Side-chain changes in a minibinder against a clostridial response regulator

The surface covered by the binder was a largely helical face of a LytR/AlgR family response regulator transcription factor from Clostridium. Tyrosines and leucines lay there among charged side chains, with strands bordering the helices.

The target sequence was: MGYNKFKFAICDDSKKDRKYLIKLIYEYLDQNNLYGEIDEFESGKDLLKSNFEQYSIIFLDIYMDNIDGIEVAKRLKNSGNNINIVFTTISDDFAAESYDVEALYYMIKPINNKKLFLLLDKFFYLYYSVRFITIKIGRMETYIALDDIIFVESSGKKSIIHTKKGIIESSTSFSKMNEMLSKPDFIKPIRYAIVSVREIVNIPTNVILMSDGTEIPISRNERSNMKKAFCDYKWKKMRELMAVK

The 64-residue starting binder was: SEKDLELDPEEAVEKARDLAENSPDIEEAKALIKFAIRILEYQNEDGELDEYIEEAKEILRTLQ

Here is the predicted structure of the unmutated complex.
């Protein structure tokens, strides 16, 4: 398992406001023995040109000189998957068009450290919560770690879960497994299998080689998506390995 | 809103107990439980959540 480093973006045309928020975020990270980097953006235009999908949270000022933050957020959501946006604002007077953006939260300036820390506590609680899922074995429910899953295959009304610790026959349906094992960490190369992207060794030619030696074919309809997803994952891992501590 | 940042205290304790018993990564289970306790303490008006918070702390103690 590679080392996880959290990244945050702050998009605000006020240097004073950016520096204050940066100070608070680093204080939180230090107090919780977490590691992270913060990138600053003076404009929404620069943020939109960046690799913004890398950010765990984007703090975005609603009222900037050139383009309002709500429009920036709409563009981020249209271009990326699962973008976590926290709006910052001098006023809680939201325009009606903010309904089109599902922000994680909003904060009134000056940023209250207690509210920021609560937001971060909730974010990390949810982050650690989705690292496990509940499955059924017979009539019993148990947890399984997402990091242990190599792949899942359909077996009638049941699912066969291939893990690093063994094979589990679950009465949780394949359809339900597909709902719980979400992109981008899990993808479905063929109608009967869901694979963990981190457990893919290679994709030589329309066949996926998994870490346990299993080969899984890729349907014609999924070949482009699979290659993109694996390429995106490798690039993400490269960036994480190159990050300066 | 602050309501979006709240946890259901019964669900949080149930999750904490299940992870303490079944989690393959003890350090992540401890982290999750610690975050839950702080969130519950923030939303604990007039001590209404004291029993849930104390139960979560007991669970955390079993992992240390």
């Amino acid at each position: 398992m590679g080392y996880n480093k959290f990244k945050f973006a702050i998009c605000d045309d006020s240097k004073k406001d950016r520096k204050y928020l940066i100070k608070l975020i680093y204080e939180y990270l230090d107090q919780n023995n977490l590691y992270g980097e913060i990138d600053e953006f003076e404009s929404g235009k620069d943020l939109l040109k960046s690799n913004f999908e890398q950010y765990s949270i984007i703090f975005l000022d609603i009222y900037m000189d050139n383009i309002d933050g709500i429009e920036v957020a709409k563009r981020l959501k249209n271009s990326g998957n699962n973008i976590n946006i926290v709006f910052t604002t001098i006023s809680d007077d939201f325009a009606a068009e903010s309904y089109d953006v599902e922000a994680l939260y909003y904060m009134i300036k000056p940023i209250n450290n207690k509210k920021l820390f609560l937001l971060l506590d909730k974010f990390f609680y949810l982050y650690y919560s989705v690292r496990f899922i509940t499955i059924k074995i017979g009539r019993m429910e148990t947890y399984i770690a997402l990091d242990d899953i190599i792949f899942v295959e359909s077996s009638g009304k049941k699912s066969i879960i291939h893990t690093k610790k063994g094979i589990i026959e679950s009465s949780t349906s394949f359809s339900k497994m597909n709902e719980m094992l979400s992109k981008p960490d899990f993808i479905k190369p063929i109608r009967y299998a869901i694979v963990s992207v981190r457990e893919i060794v290679n994709i030589p030619t329309n066949v996926i080689l998994m870490s346990d030696g299993t080969e899984i074919p890729i349907s014609r309809n999924e070949r482009s998506n699979m290659k993109k997803a694996f390429c995106d994952y490798k690039w993400k891992k490269m960036r994480e390995l190159m990050a300066v501590k | 809103s602050e309501k979006d940042l709240e946890l259901d205290p019964e669900e949080a304790v149930e999750k904490a107990r299940d992870l303490a018993e079944n989690s393959p990564d003890i350090e992540e289970a401890k982290a999750l439980i610690k975050f839950a306790i702080r969130i519950l303490e923030y939303q604990n008006e007039d001590g209404e959540l004291d029993e849930y918070i104390e139960e979560a702390k007991e669970i955390l103690r079993t992992l240390q």

The binder's N-terminal loop lay against target Tyr105, Leu118, Leu119 and Lys122, its second helix followed the target from Leu118 to Arg131, and its first helix reached Ser129 and Tyr143. All structures and outcomes here were computed, so experiments might find different effects on binding. Each variant carried one mutation in the binder and was compared with the running best, initially the starting design.

The mutation D4P replaced binder Asp4, a loop residue with a backbone hydrogen bond to target Lys122. The variant scored below the starting design. It could not be placed reliably on the target, perhaps because proline restricted the backbone shape that this bond required.

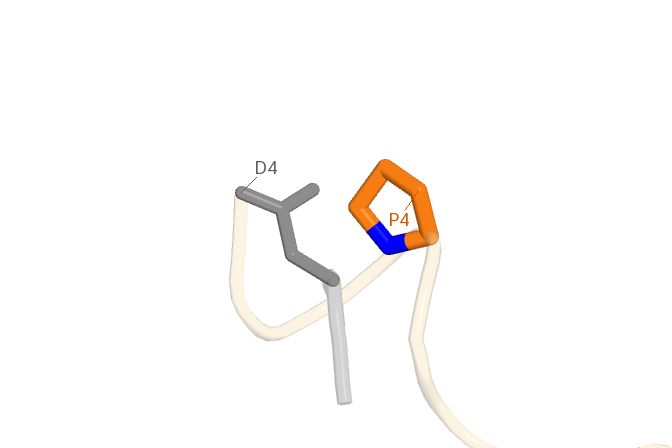
D4P, with no target residue near enough to draw; close-ups show the old side chain in gray, the new one in orange and target residues in blue. Dashes in these pictures mark polar contacts in a single prediction; the text counts only contacts that most of the models share.

Further along the loop, binder Leu7 rested against target Lys122 and Tyr125, and L7W exchanged it for tryptophan. This variant also fell below the running best. Its position on the target was uncertain, so crowding by the larger ring remained only a possible explanation.

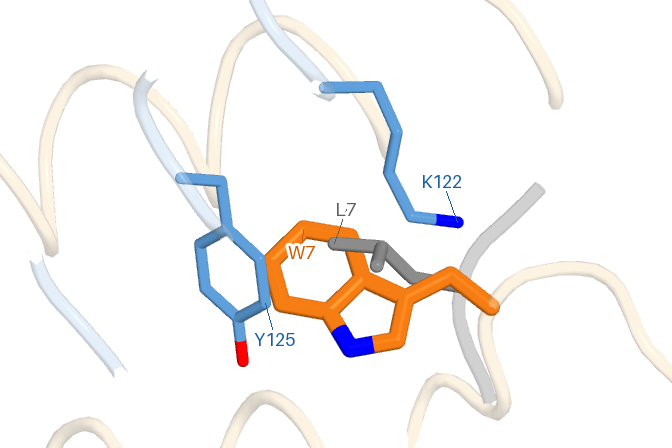
L7W laid onto the earlier design's pose, beside target Lys122 and Tyr125.

In the binder's second helix, E28M replaced a glutamate that touched target Tyr128 and formed a salt bridge with Arg131. The variant scored far above the starting design and became the running best. Met28 lay against target Met1, Tyr128 and Phe132, while binder Ala31 lost its contact with Tyr128. A flexible, nonpolar side chain probably suited these aromatic neighbors well enough to outweigh the lost salt bridge.

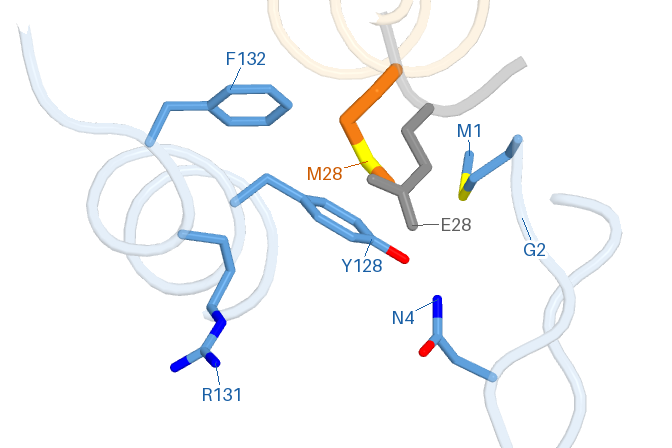
E28M among target Met1, Tyr128, Arg131 and Phe132.

One turn along, binder Leu32 contacted target Tyr125, Tyr128 and Ser129. Its mutation to isoleucine, L32I, left the design about level with the running best and was not kept. Ile32 retained the tyrosines but lost Ser129, suggesting that hydrophobic contact with the rings mattered more than exact shape.

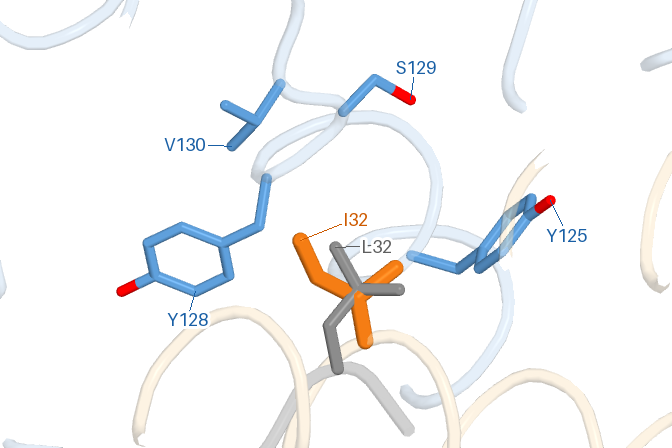
L32I with target Tyr125, Tyr128 and Ser129.

L5Y put tyrosine in place of binder Leu5, which nestled against target Tyr105, Leu118 and Leu119. The result ranked below the running best. In a shifted pose, Tyr5 touched Tyr105 and Lys122 and made a backbone hydrogen bond to the latter, but it left the target leucines, and binder Asp4 lost its own bond to Lys122. The aliphatic patch seemed to suit leucine better than a long, flat ring.

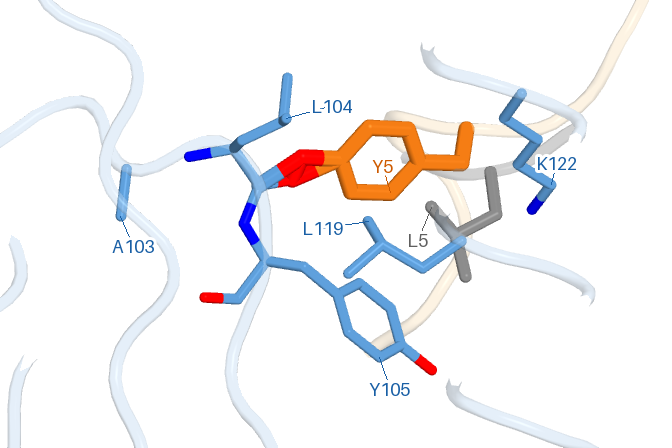
L5Y near target Tyr105, Leu119 and Lys122, with the old binder laid onto the new pose.

Binder Ile39, in the second helix, sat against target Leu118, Asp121 and Lys122. Shortening it with I39A produced a variant that scored far below the running best. Ala39 reached only Lys122, the pose moved, and the salt bridge from binder Glu2 to target Lys115 disappeared. Isoleucine had probably filled a space that helped hold the binder in register.

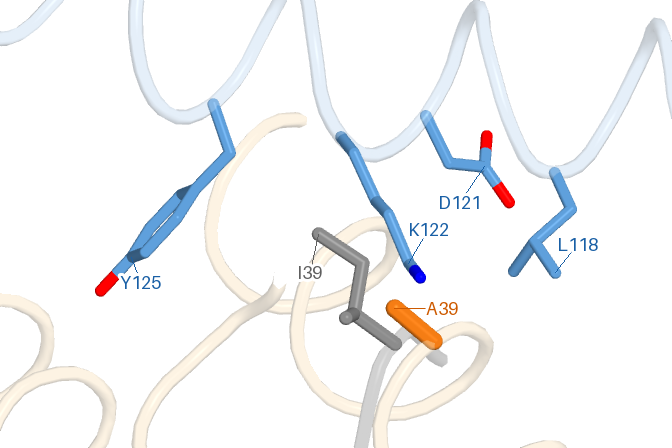
I39A facing target Leu118, Asp121, Lys122 and Tyr125.

A31R introduced arginine at binder Ala31, a second-helix residue that by then had no consistent contact with the target. The variant scored above the running best and took its place, carrying Met28 forward. Arg31 lay along target Tyr128 and hydrogen-bonded to the backbone of Asn32 and Asn33. Its length apparently let it cover the ring while delivering hydrogen-bond donors to carbonyls beyond alanine's reach.

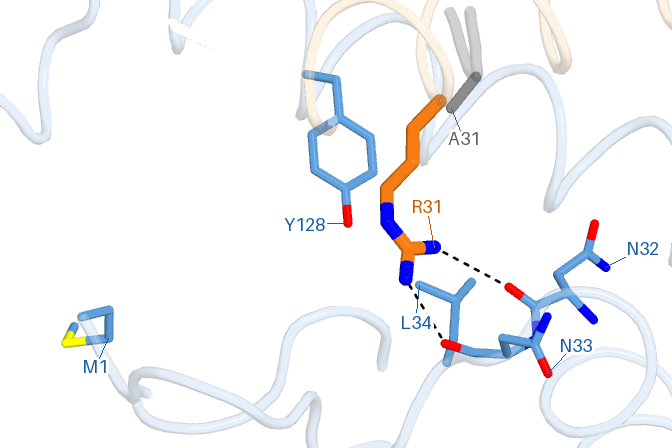
A31R with target Asn32, Asn33, Leu34 and Tyr128.

I39E placed a carboxylate at binder Ile39, which now touched target Tyr125 as well as Leu118, Asp121 and Lys122. This design ranked far below the running best. No dependable binding arrangement emerged. Burying a negative charge beside Leu118 and Asp121 would plausibly be costly, even with a lysine nearby.

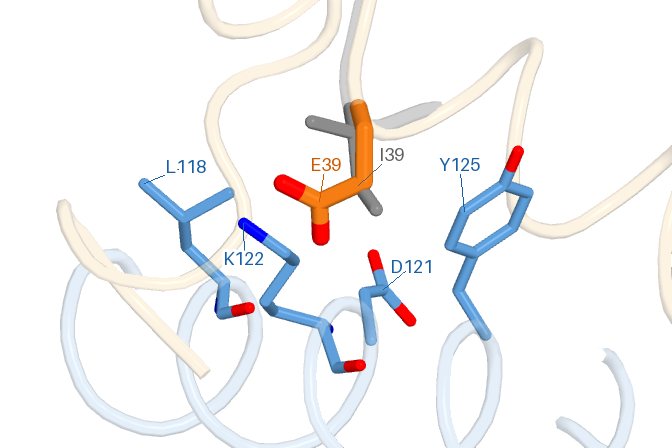
I39E laid onto the earlier design's pose, near target Leu118, Asp121, Lys122 and Tyr125.

In the first helix, binder Ala12 only grazed target Tyr125, and A12F enlarged it to phenylalanine. The variant scored about the same as the running best, which was retained. Phe12 settled against Tyr125 while binder Ile39 lost that contact, so one interaction may simply have replaced another.

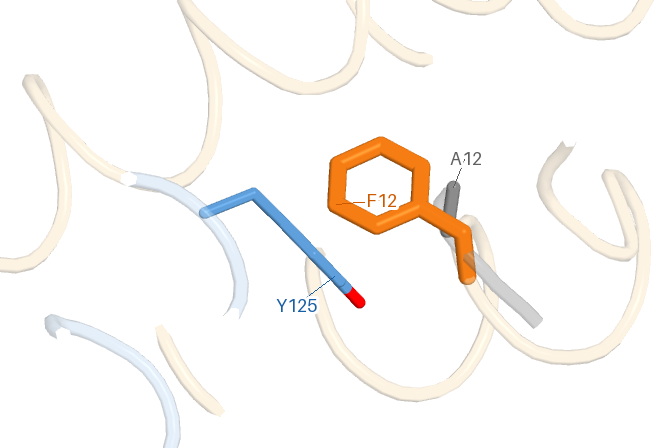
A12F beside target Tyr125.

Binder Asp25 lay against target Phe132 from the loop between the helices. With tryptophan in its place, the D25W variant came out far below the running best. Without a trustworthy pose, the contacts offered no explanation. Aspartate often stabilizes the start of a helix, and either losing that role or adding bulk could have contributed.

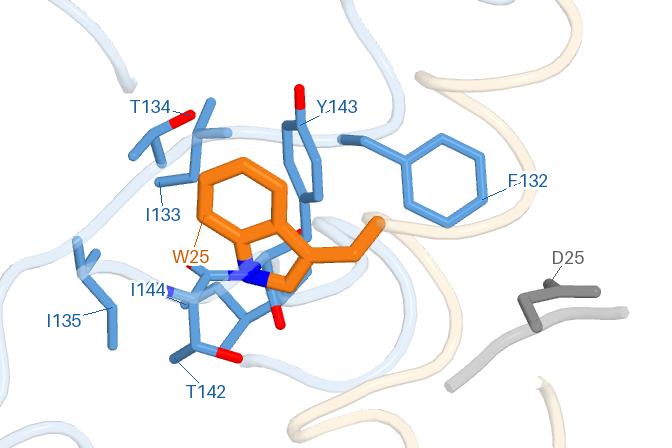
D25W laid onto the earlier design's pose, near target Phe132, Tyr143 and Ile144.

I39W brought tryptophan to binder Ile39, between target Leu118, Asp121, Lys122 and Tyr125. The variant scored below the running best. Trp39 kept Lys122 and Tyr125 and reached Leu126, but gave up Leu118 and Asp121, and the binder's N-terminal loop lost contacts with Tyr105 and Lys115. Together with the alanine and glutamate results, this suggested a site needing a nonpolar side chain of intermediate size.

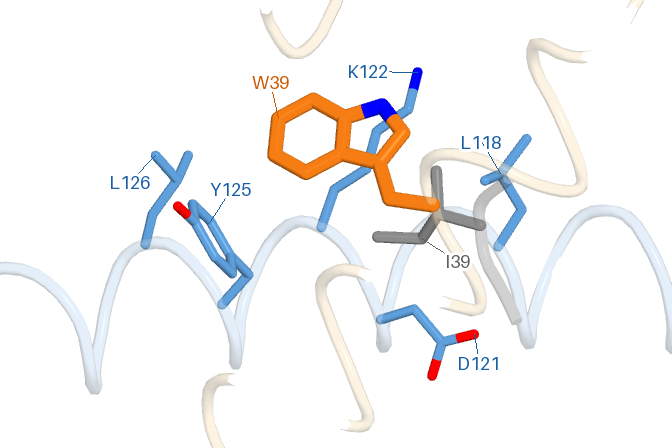
I39W among target Leu118, Asp121, Lys122, Tyr125 and Leu126.

K15A trimmed binder Lys15, a first-helix residue resting on target Ser129. That mutation took the design far below the running best. Ala15 merely brushed Tyr125, and binder Asp18 and Leu19 came away from target Tyr143. The lysine may have supported this side of the interface more than its modest contact implied.

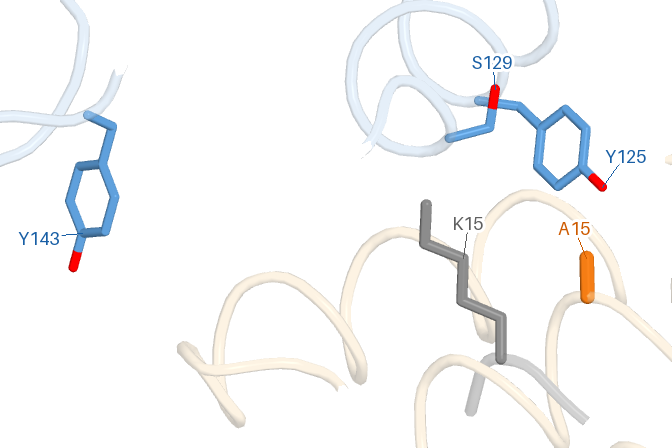
K15A with target Tyr125, Ser129 and Tyr143.

K15E instead reversed the charge of the same lysine beside target Ser129. It too scored far below the running best. Glu15 made only glancing contact with Tyr125 and Tyr143, and the distant salt bridge between binder Glu2 and target Lys115 was lost. Since neutral alanine had also fared poorly, the likely common cause was removal of a long, positive side chain.

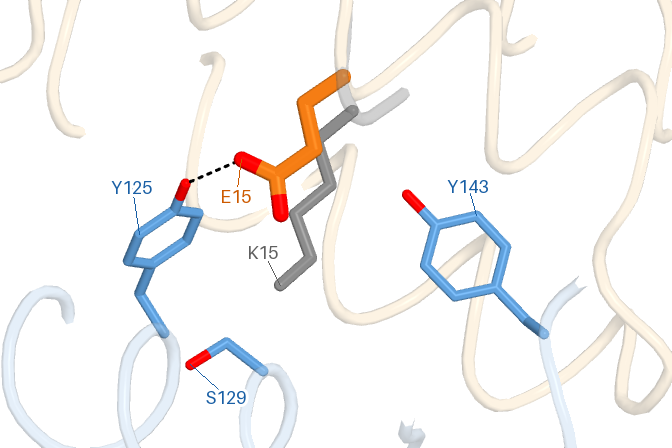
K15E with target Tyr125, Ser129 and Tyr143.

At the N-terminus, S1Y replaced binder Ser1, which scarcely reached target Tyr105. The variant finished roughly even with the running best and was set aside. Tyr1 nevertheless hydrogen-bonded to target Ser98 and the backbone of Tyr99, and lay against Tyr99, Leu104, Tyr105 and Tyr106. These contacts did not explain the unchanged standing, although ordering a flexible terminus can offset what it gains.

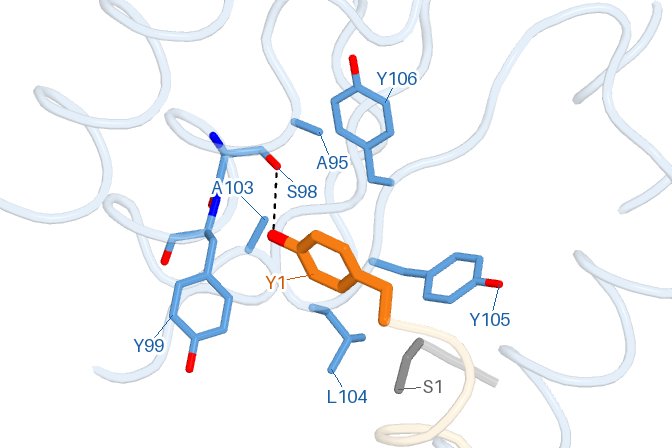
S1Y near target Ser98, Tyr99, Leu104, Tyr105 and Tyr106.

K15R exchanged binder Lys15, still against target Ser129, for the other long, basic residue. It scored neither clearly above nor below the running best, so lysine stayed. The pose shifted, and Arg15 touched Tyr125 and hydrogen-bonded to the backbone of Tyr125 and Tyr128, while binder Asp18 left Tyr143. Its tolerance supported the inference that length and positive charge served this position.

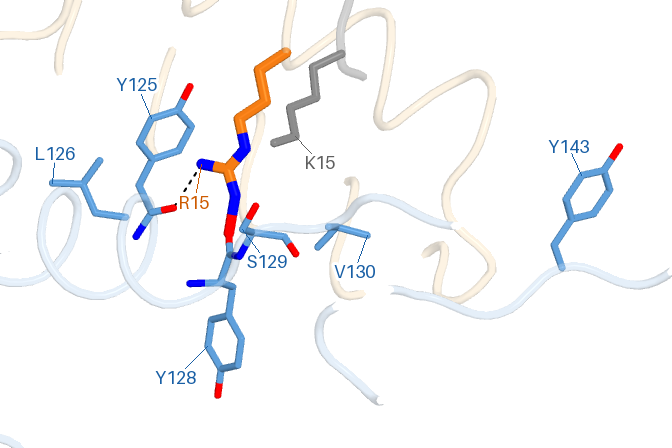
K15R near target Tyr125, Tyr128, Ser129 and Tyr143.

E6L changed binder Glu6, a loop residue whose backbone hydrogen-bonded to target Lys122. The variant scored above the running best and succeeded it, retaining Met28 and Arg31. Leu6 preserved the backbone bond and added contact with target Leu118. It probably extended the hydrophobic cover of this patch without disturbing the loop's attachment.

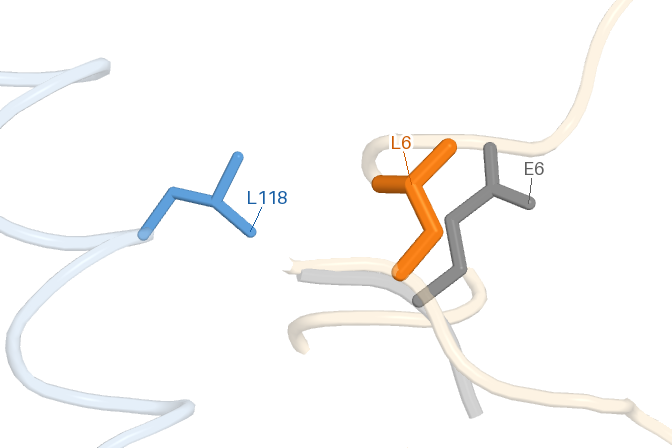
E6L beside target Leu118.

Binder Phe35 spanned target Asp121, Phe124, Tyr125 and Tyr128 from the middle of the second helix. Replacing it through F35M made no clear difference relative to the running best, and phenylalanine remained. Met35 kept Asp121 and Phe124 and reached target Asn32, but left the tyrosines. A sizable hydrophobic side chain appeared sufficient, even without a ring.

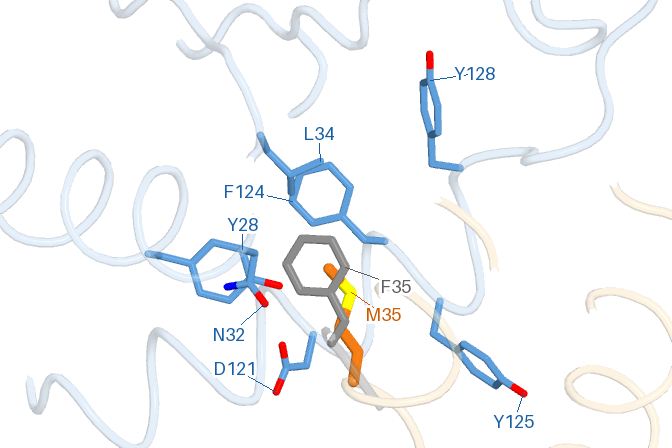
F35M among target Asn32, Asp121, Phe124, Tyr125 and Tyr128.

L32Y substituted tyrosine for binder Leu32, against target Tyr125, Tyr128 and Ser129. The variant scored on a par with the running best and was not adopted. Tyr32 maintained these contacts and added a hydrogen bond to Tyr125, while binder Pro24 lost target Phe132. As with isoleucine, the site seemed to accept a different shape provided the tyrosines stayed covered.

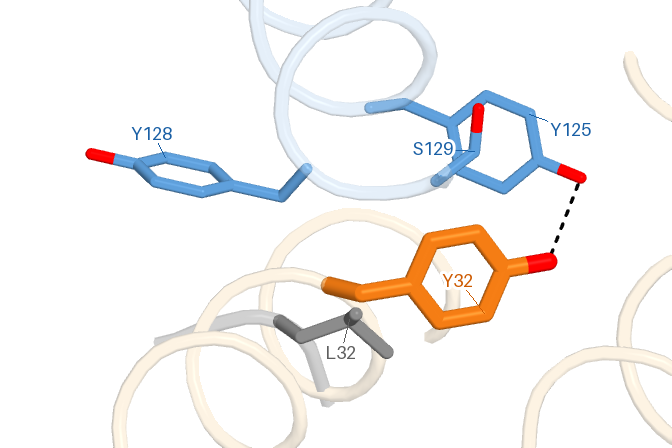
L32Y with target Tyr125, Tyr128 and Ser129.

The best design overall combined E28M, A31R and E6L. It scored far above the starting design, and its interface was predicted with confidence.

Its sequence was: SEKDLLLDPEEAVEKARDLAENSPDIEMAKRLIKFAIRILEYQNEDGELDEYIEEAKEILRTLQ

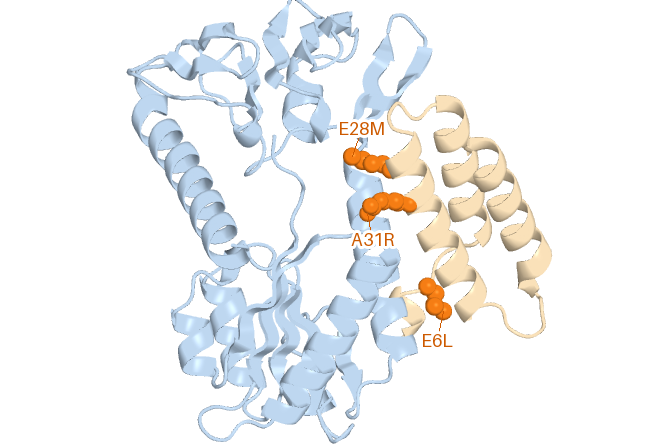
The final complex, with the target in pale blue, the binder in pale orange and the side chains that differ from the start as orange spheres.

Taken together, the predictions favored hydrophobic cover of the target helix from Leu118 to Tyr128. Near target Leu118 and Lys122, they favored isoleucine at binder position 39, leucines at 5, 6 and 7, and a loop backbone able to hydrogen-bond to Lys122. At the other end, they preferred methionine at binder position 28 against target Tyr128 and Phe132, arginine at 31 reaching the backbone around target Asn33, and a long, basic residue at 15 near target Ser129. Binder positions 32 and 35 accepted the other sizable hydrophobic or aromatic side chains tried, whereas added rings at 1 and 12 brought no clear benefit.

The changes the predictions disfavored were a small, acidic or oversized residue at binder position 39, loss of the long positive side chain at 15, proline at 4, and large aromatic rings at 5, 7 and 25.